An arginine stands at the edge of a largely aromatic pocket in this target, a peptidyl-prolyl cis-trans isomerase from Cyanophyceae, placing a positive charge beside a hydrophobic surface. Every structure and every effect on binding described here comes from computation, not measurement.

The target sequence is: MKIRKSGWLSVVCVFLITTTTLFGCSSPEANSTPDNSSITQTSQPASSGSVNMDNYKPRLDGTAVVEMIIKGKPVTIEIDGNAAPVTAGNFVDLVERGFYNGLTFHRVVTEPQPFVAQGGDPQGRGTGGFVDPETKQSRYVPLEILLKDEKEPIYGKAIGQQATARTPIVALPHKRGAIAMARSQQPNSASSQFYFALSDINFLDGDYAVFGYVTKGMEVIDTIKQGDKIDSAKVISGAENLKK

The starting 69-residue minibinder is: MKKFDPEKFLKEAREAMEKSPEKAKEIFEEYVFLAKRQIKESGQEISLFDVLGELFQIMITVEREYAAQ

Computed backbone of the complex, before any changes:
Amino acid sequence: MKIRKSGWLSVVCVFLITTTTLFGCSSPEANSTPDNSSITQTSQPASSGSVNMDNYKPRLDGTAVVEMIIKGKPVTIEIDGNAAPVTAGNFVDLVERGFYNGLTFHRVVTEPQPFVAQGGDPQGRGTGGFVDPETKQSRYVPLEILLKDEKEPIYGKAIGQQATARTPIVALPHKRGAIAMARSQQPNSASSQFYFALSDINFLDGDYAVFGYVTKGMEVIDTIKQGDKIDSAKVISGAENLKK
Amino acid sequence: MKKFDPEKFLKEAREAMEKSPEKAKEIFEEYVFLAKRQIKESGQEISLFDVLGELFQIMITVEREYAAQ
């Protein structure tokens, strides 16, 4: 008798249990970390509708190229600040800080099928994010979605969840090789955690912010196992496009 | 759907796949849409990411079963 159906249900249960706190950039259970407890001040931005982000910093005005070394091998990622200026700016700023060096891929889902490789948590558990060492405050990134053929991103709205009939058509779809920001259920809760799409997973479009694509080394990303680390990350071109 | 039911999706996706792969994709898209709306409207701390990931994995299983026939 095949038990694949029960195996699927077991995987799903483990999936849901282990991931309920994945986007806890400021988990309430992390009250033992007082610096992160200040997150309650900014952890739940109530921004609704379109927000003027022209003066948001950091931001990327143009493109950048990031090289990650993973398992001793190079991966090249093109970062699109034209379509995702705030999300891309946050990521490039963290790369330039050396923030990602040595961090792990703490959540890798390749069974039963390739889905995502997620990392960028300094705590390695999916509950952490970037705490600015100067301000001692967690830095959050608003959800940023550029619709295809539009000039300006929509901020703070999970457009896919608001759609009445179809997944929205976005400028940066979740095709295989996309890099996107992880978040909790709150749209404005992304910080430092990101994931690579290991397959075409376009059903996430409008609800998670893609900000770039792997252009070389996707075969390295396909081999990532949970616990593997980012040996290093650096901006190899376009650093001048980052506005701080 | 007040409770997301992956076994119900699996059954419906298999039935649709017997008609055509296009019908099965339609069922998948329908369940993606319903999950997005119901999770938002529930206000509960249910991971949209994980629910959609589960739907994806079920759909791939159905596609593989069809391809193996």

The arginine is R107. Residues numbered above 100 are the target's, and lower ones are the binder's unless marked otherwise. At the start, binder helix 3 seats F49 among R107, F115, V116, Y195, L204 and Y208, while helix 2 rests F28 and V32 on F203.

The first design combines F33L and F56Y. F33, on helix 2, lies against A163, T164 and A165, and F56, on helix 3, against F115, I201 and F203. Predicted affinity rises, and both edits are kept. In a shifted pose, L33 meets A165 and R166, while Y56 retains the same partners. Leucine may fit that target loop better, or a hydroxyl may suit the pocket's rim, but neither edit is tested alone.

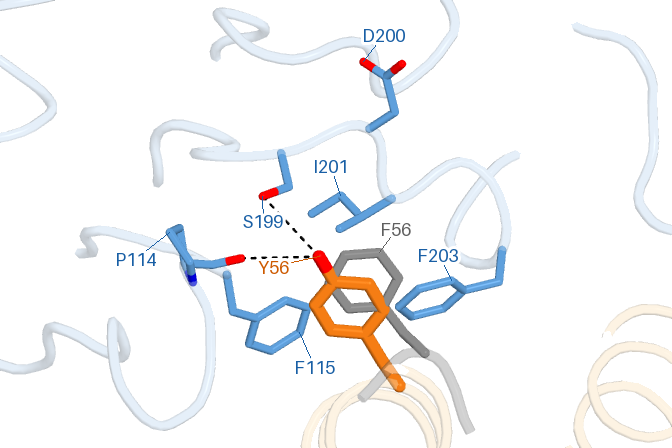
F56Y is shown near target F115, I201 and F203, with the old side chain gray, the new one orange and target residues blue. The close-ups each come from a single predicted structure, whose polar contacts are dashed; the text goes by what most predictions agree on, which may be fewer bonds.

Next come I39A, S47K and D50Y. I39 grazes Q161 and Q185, loop residue S47 has no lasting partner, and D50 forms a salt bridge with R107. This design ranks far worse than the best design so far and yields no reliable pose. Removing an acid while adding a lysine near R107 is a plausible cause.

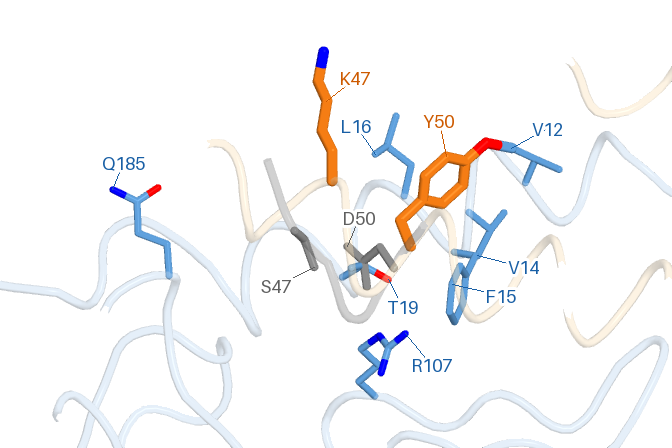
D50Y and S47K are shown with target F15, R107 and Q185.

E54W and R64S both alter helix 3, where E54 touches target V12 and F15, and R64 hydrogen-bonds to the P112 backbone. Predicted affinity falls steeply. W54 lies against target T20 and F23 in a shifted pose, and S64 holds nothing. The lost bond, the bulky indole or both may be responsible.

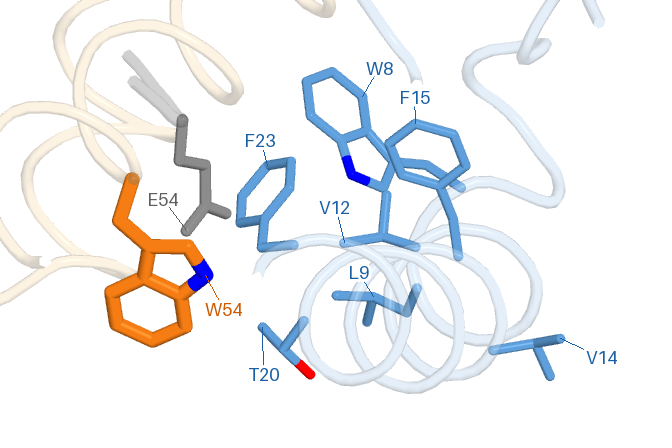
E54W is shown with target V12, F15, T20 and F23.

L48Y and D50T flank F49, replacing a leucine that rests on Q161 and D207 and the acid paired with R107. The design underperforms badly in silico, and its placement is uncertain. Threonine cannot form a salt bridge, and tyrosine may crowd the leucine's space.

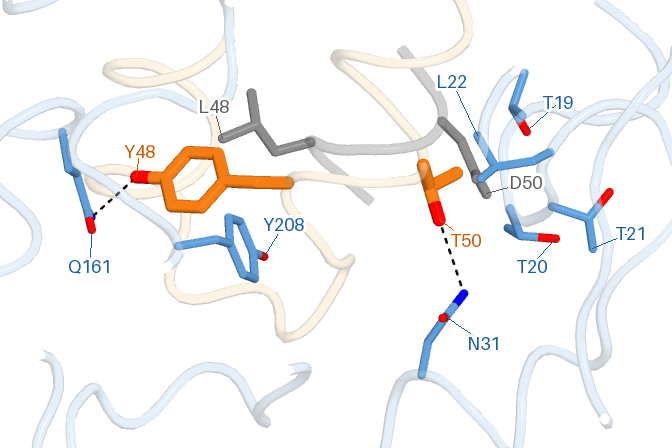
D50T and L48Y appear with target residues including Q161 and Y208.

G53E, E65R and Y66R all lie on helix 3. G53 only brushes F115 and F203, E65 skims target R4, and Y66 has no regular contact. The design is predicted to bind more tightly, and all three edits carry forward. E53 forms a salt bridge with R107 and lies against V109 and F115, while neither new arginine engages the target. A second acid beside R107 is the likeliest source of the gain, though it is not isolated.

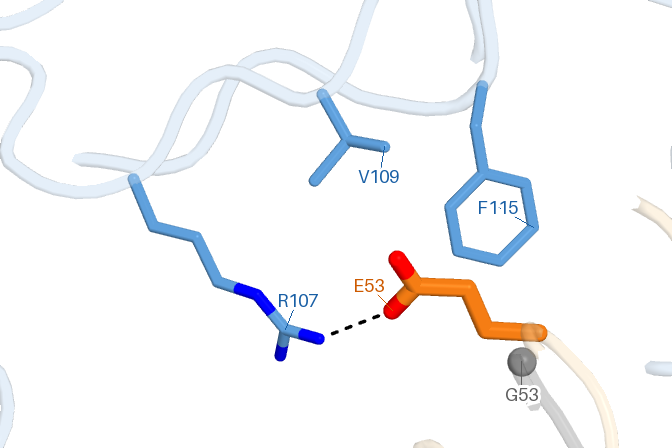
G53E is shown with target R107, V109 and F115.

Another design joins R14Y, the reversion L33F and F49L. R14 on helix 1 has no stable partner, L33 touches A165 and R166, and F49 fills the pocket. It ranks worse. Y14 stays free and F33 meets A163 and A165. L49 keeps F115, L204 and Y208 but loses R107, V116 and Y195, suggesting that leucine underfills the pocket.

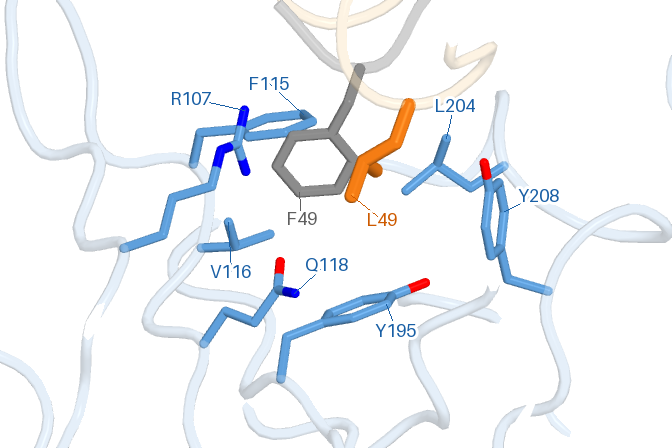
F49L is shown among target R107, F115, V116, Y195, L204 and Y208.

K36R comes with I60V. K36, on helix 2, pairs with D207 and hydrogen-bonds to Q161 and the F203 backbone, while I60 leans on Q113. Predicted affinity falls. R36 preserves those links and adds G160 and T167, and V60 still reaches Q113, so the contacts do not explain the drop.

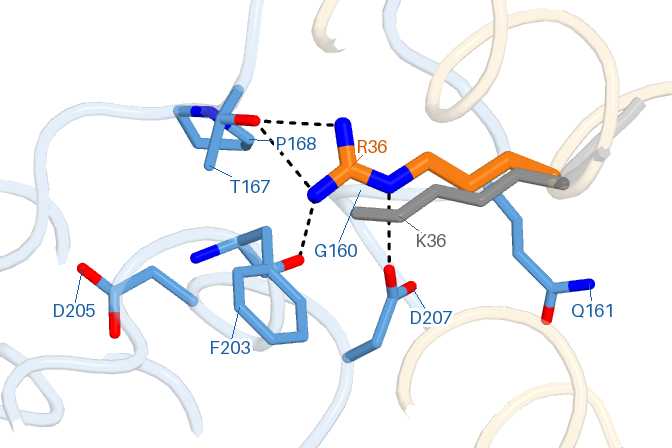
K36R is shown near target Q161, T167, F203 and D207, with the old binder laid onto the new pose.

K36I, V51Y and T61W change that same lysine, a valine with no settled contact, and a threonine that grazes target I3 and P112. The design ranks far worse, and no dependable pose emerges. Isoleucine cannot pair with D207, and two large rings on helix 3 may also obstruct docking.

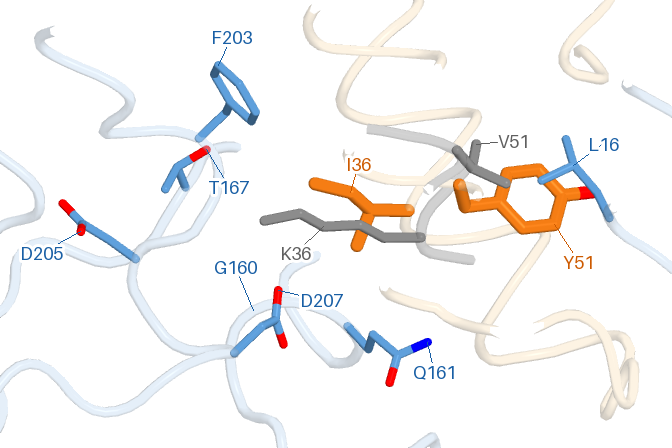
K36I and V51Y are shown near target L16, Q161 and D207, with the variant laid onto the earlier pose.

L33Y and E53R replace the leucine on A165 and R166 and the glutamate paired with R107. The design is predicted to bind more weakly. Y33 covers A163 to A165 and bonds to the T164 backbone, while Q57 loses its bond to Q113. R53 still touches V109 and F115, but its positive charge probably repels nearby R107.

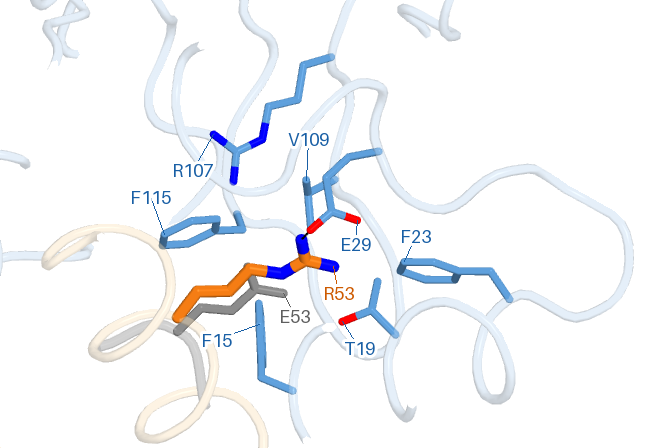
E53R appears with target R107, V109 and F115.

R14S and L52V alter the unengaged helix 1 arginine and a leucine seated on F203 and L204. Predicted affinity falls sharply. V52 touches F115 and F203 but not L204, and the shifted binder gains some peripheral contacts while losing backbone bonds to Q161 and Q185. Valine may be too short to hold helix 3 in place.

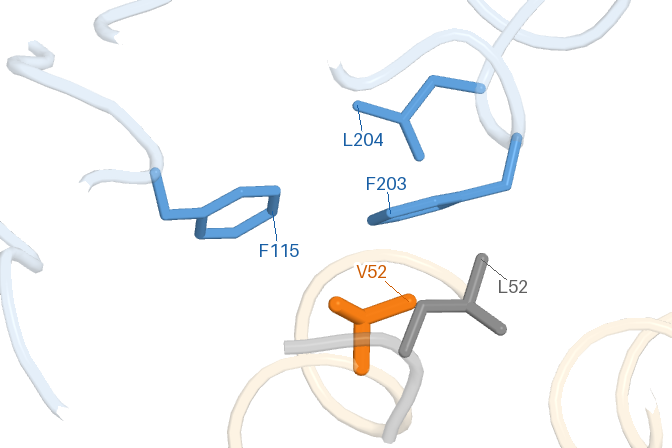
L52V is shown with target F115, F203 and L204.

L48Y is now paired with I60S. L48 sits against Q161, D207 and Y208, its backbone bonded to Q185, and I60 touches Q113. This design ranks far worse. Y48 gains a hydrogen bond to D207 but leaves Y208, and S60 stays on Q113. K36 and K40 each lose a contact with Q161, so the ring may be displacing helix 2.

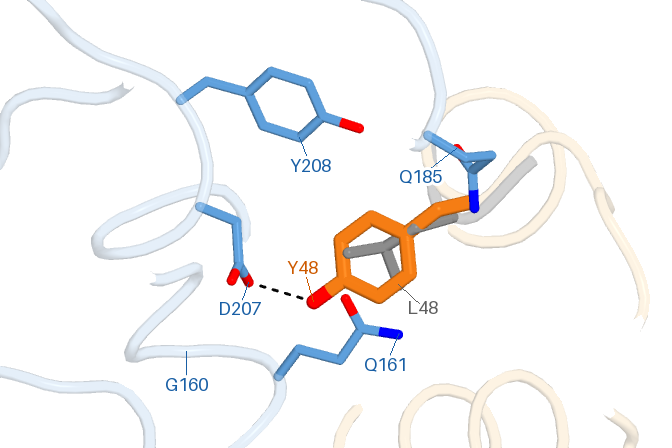
L48Y is shown with target Q161, Q185, D207 and Y208.

K36R, E53Q and Q57N edit the partners of D207 and R107, plus a glutamine that touches P112 and bonds to the Q113 backbone. The design underperforms in silico. R36 keeps its salt bridge, Q53 offers R107 only a neutral hydrogen bond, and the shorter N57 loses Q113. Weaker pairing with R107 is one likely cost.

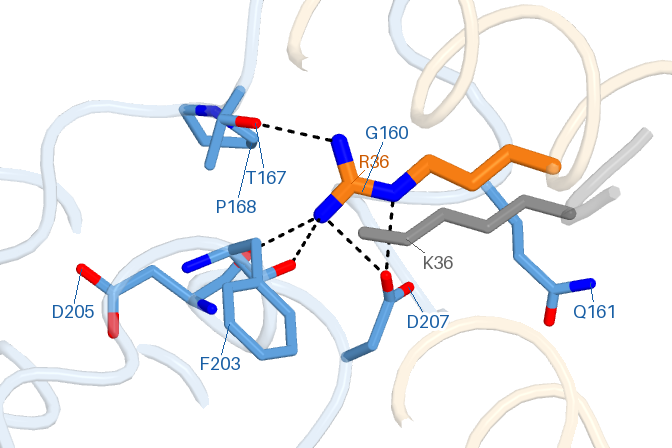
K36R appears with target T167, F203, D205 and D207.

Q44F, E53Y and R64Y follow. Loop residue Q44 has no regular partner, E53 pairs with R107, and R64 bonds to P112 and Q113. The design is predicted to bind far more weakly. F44 reaches Q185, Y53 keeps V109 and F115 and bonds to the E111 backbone, and Y64 disengages. The new contacts apparently cannot replace the lost salt bridge and hydrogen bonds.

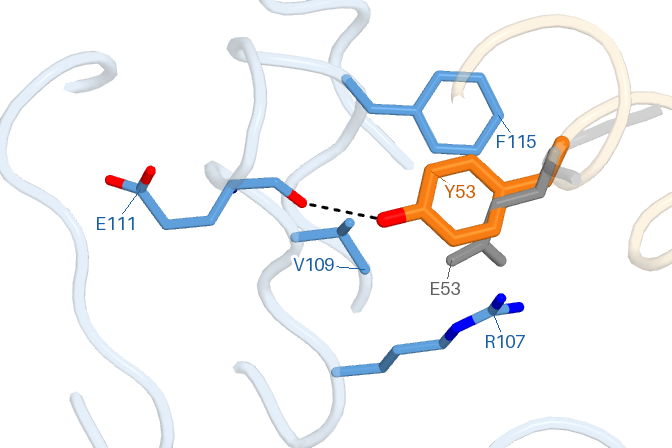
E53Y is shown near target R107, V109, E111 and F115, with the old binder laid onto the new pose.

L48F and I58A replace the leucine against Q161, D207 and Y208 and a helix 3 isoleucine with no lasting target contact. Predicted affinity falls a long way. Like tyrosine, F48 loses Y208 while helix 2 loses contacts with Q161, and A58 now meets target W8. The repeated pattern suggests that the ring itself fits poorly, although each aromatic at 48 comes with another edit.

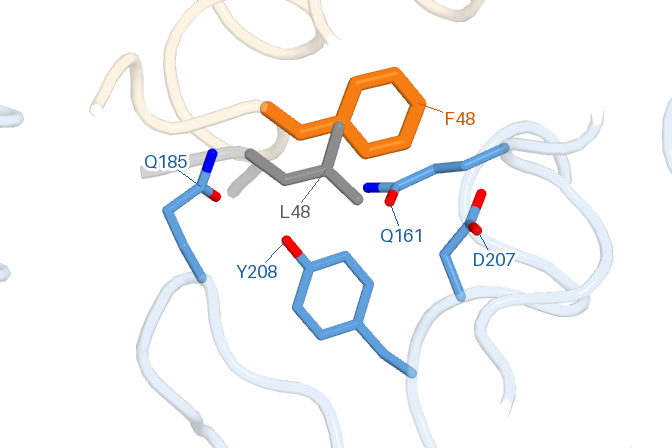
L48F is shown with target Q161, Q185, D207 and Y208.

K40P and I46V sit in helix 2 and the following loop. K40 rests on Q161, while I46 touches target I17 and bonds through its backbone to Q185. The design outperforms the best design so far in silico, and both edits are kept. P40 and V46 retain Q161 and Q185 respectively, while K36 leaves Q161 and gains a bond to the D205 backbone. Proline may reshape the end of the helix favorably, but the contacts give no clear cause.

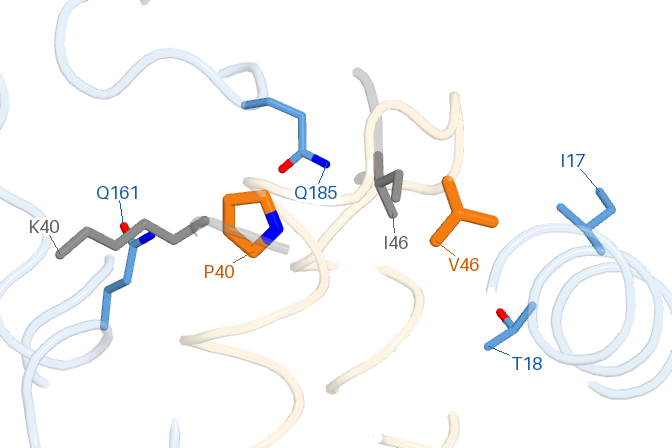
I46V and K40P are shown near target I17, Q161 and Q185, with the old binder laid onto the new pose.

That design is the best overall and ranks far better than the start. It carries F33L, K40P, I46V, G53E, F56Y, E65R and Y66R, and its interface is predicted with confidence.

Its sequence is: MKKFDPEKFLKEAREAMEKSPEKAKEIFEEYVLLAKRQIPESGQEVSLFDVLEELYQIMITVERRRAAQ

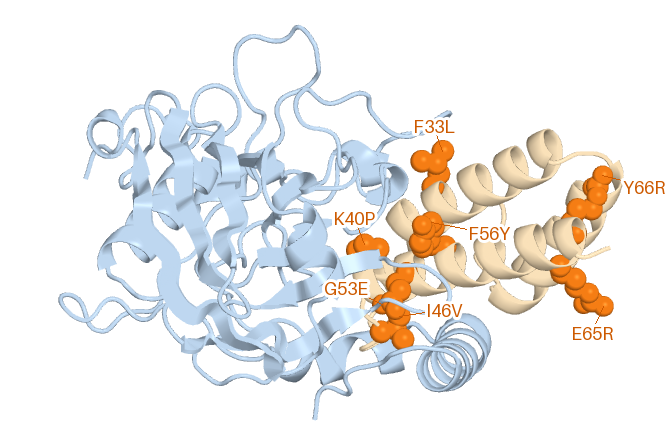
The final complex shows the target in pale blue and the binder in pale orange, with side chains that differ from the start as orange spheres.

The predictions favor a closely fitted hydrophobic center bordered by complementary charges. The center takes phenylalanine at binder position 49, leucine at 48 and 52, and F28, V32 and Y56 around target F203. At the border, the favored arrangement has D50 and E53 facing target R107, K36 facing target D207, and long polar side chains at 57 and 64 bonding to target P112 and Q113. L33, P40 and V46 are worth retaining, though edits made in groups leave each individual preference an inference.

The predictions disfavor aromatic rings at 48, smaller side chains at 49, 52 or 60, loss of either acid at R107, and replacement of K36 or R64. Extra contacts alone are a poor guide, since several designs gain them and still rank worse.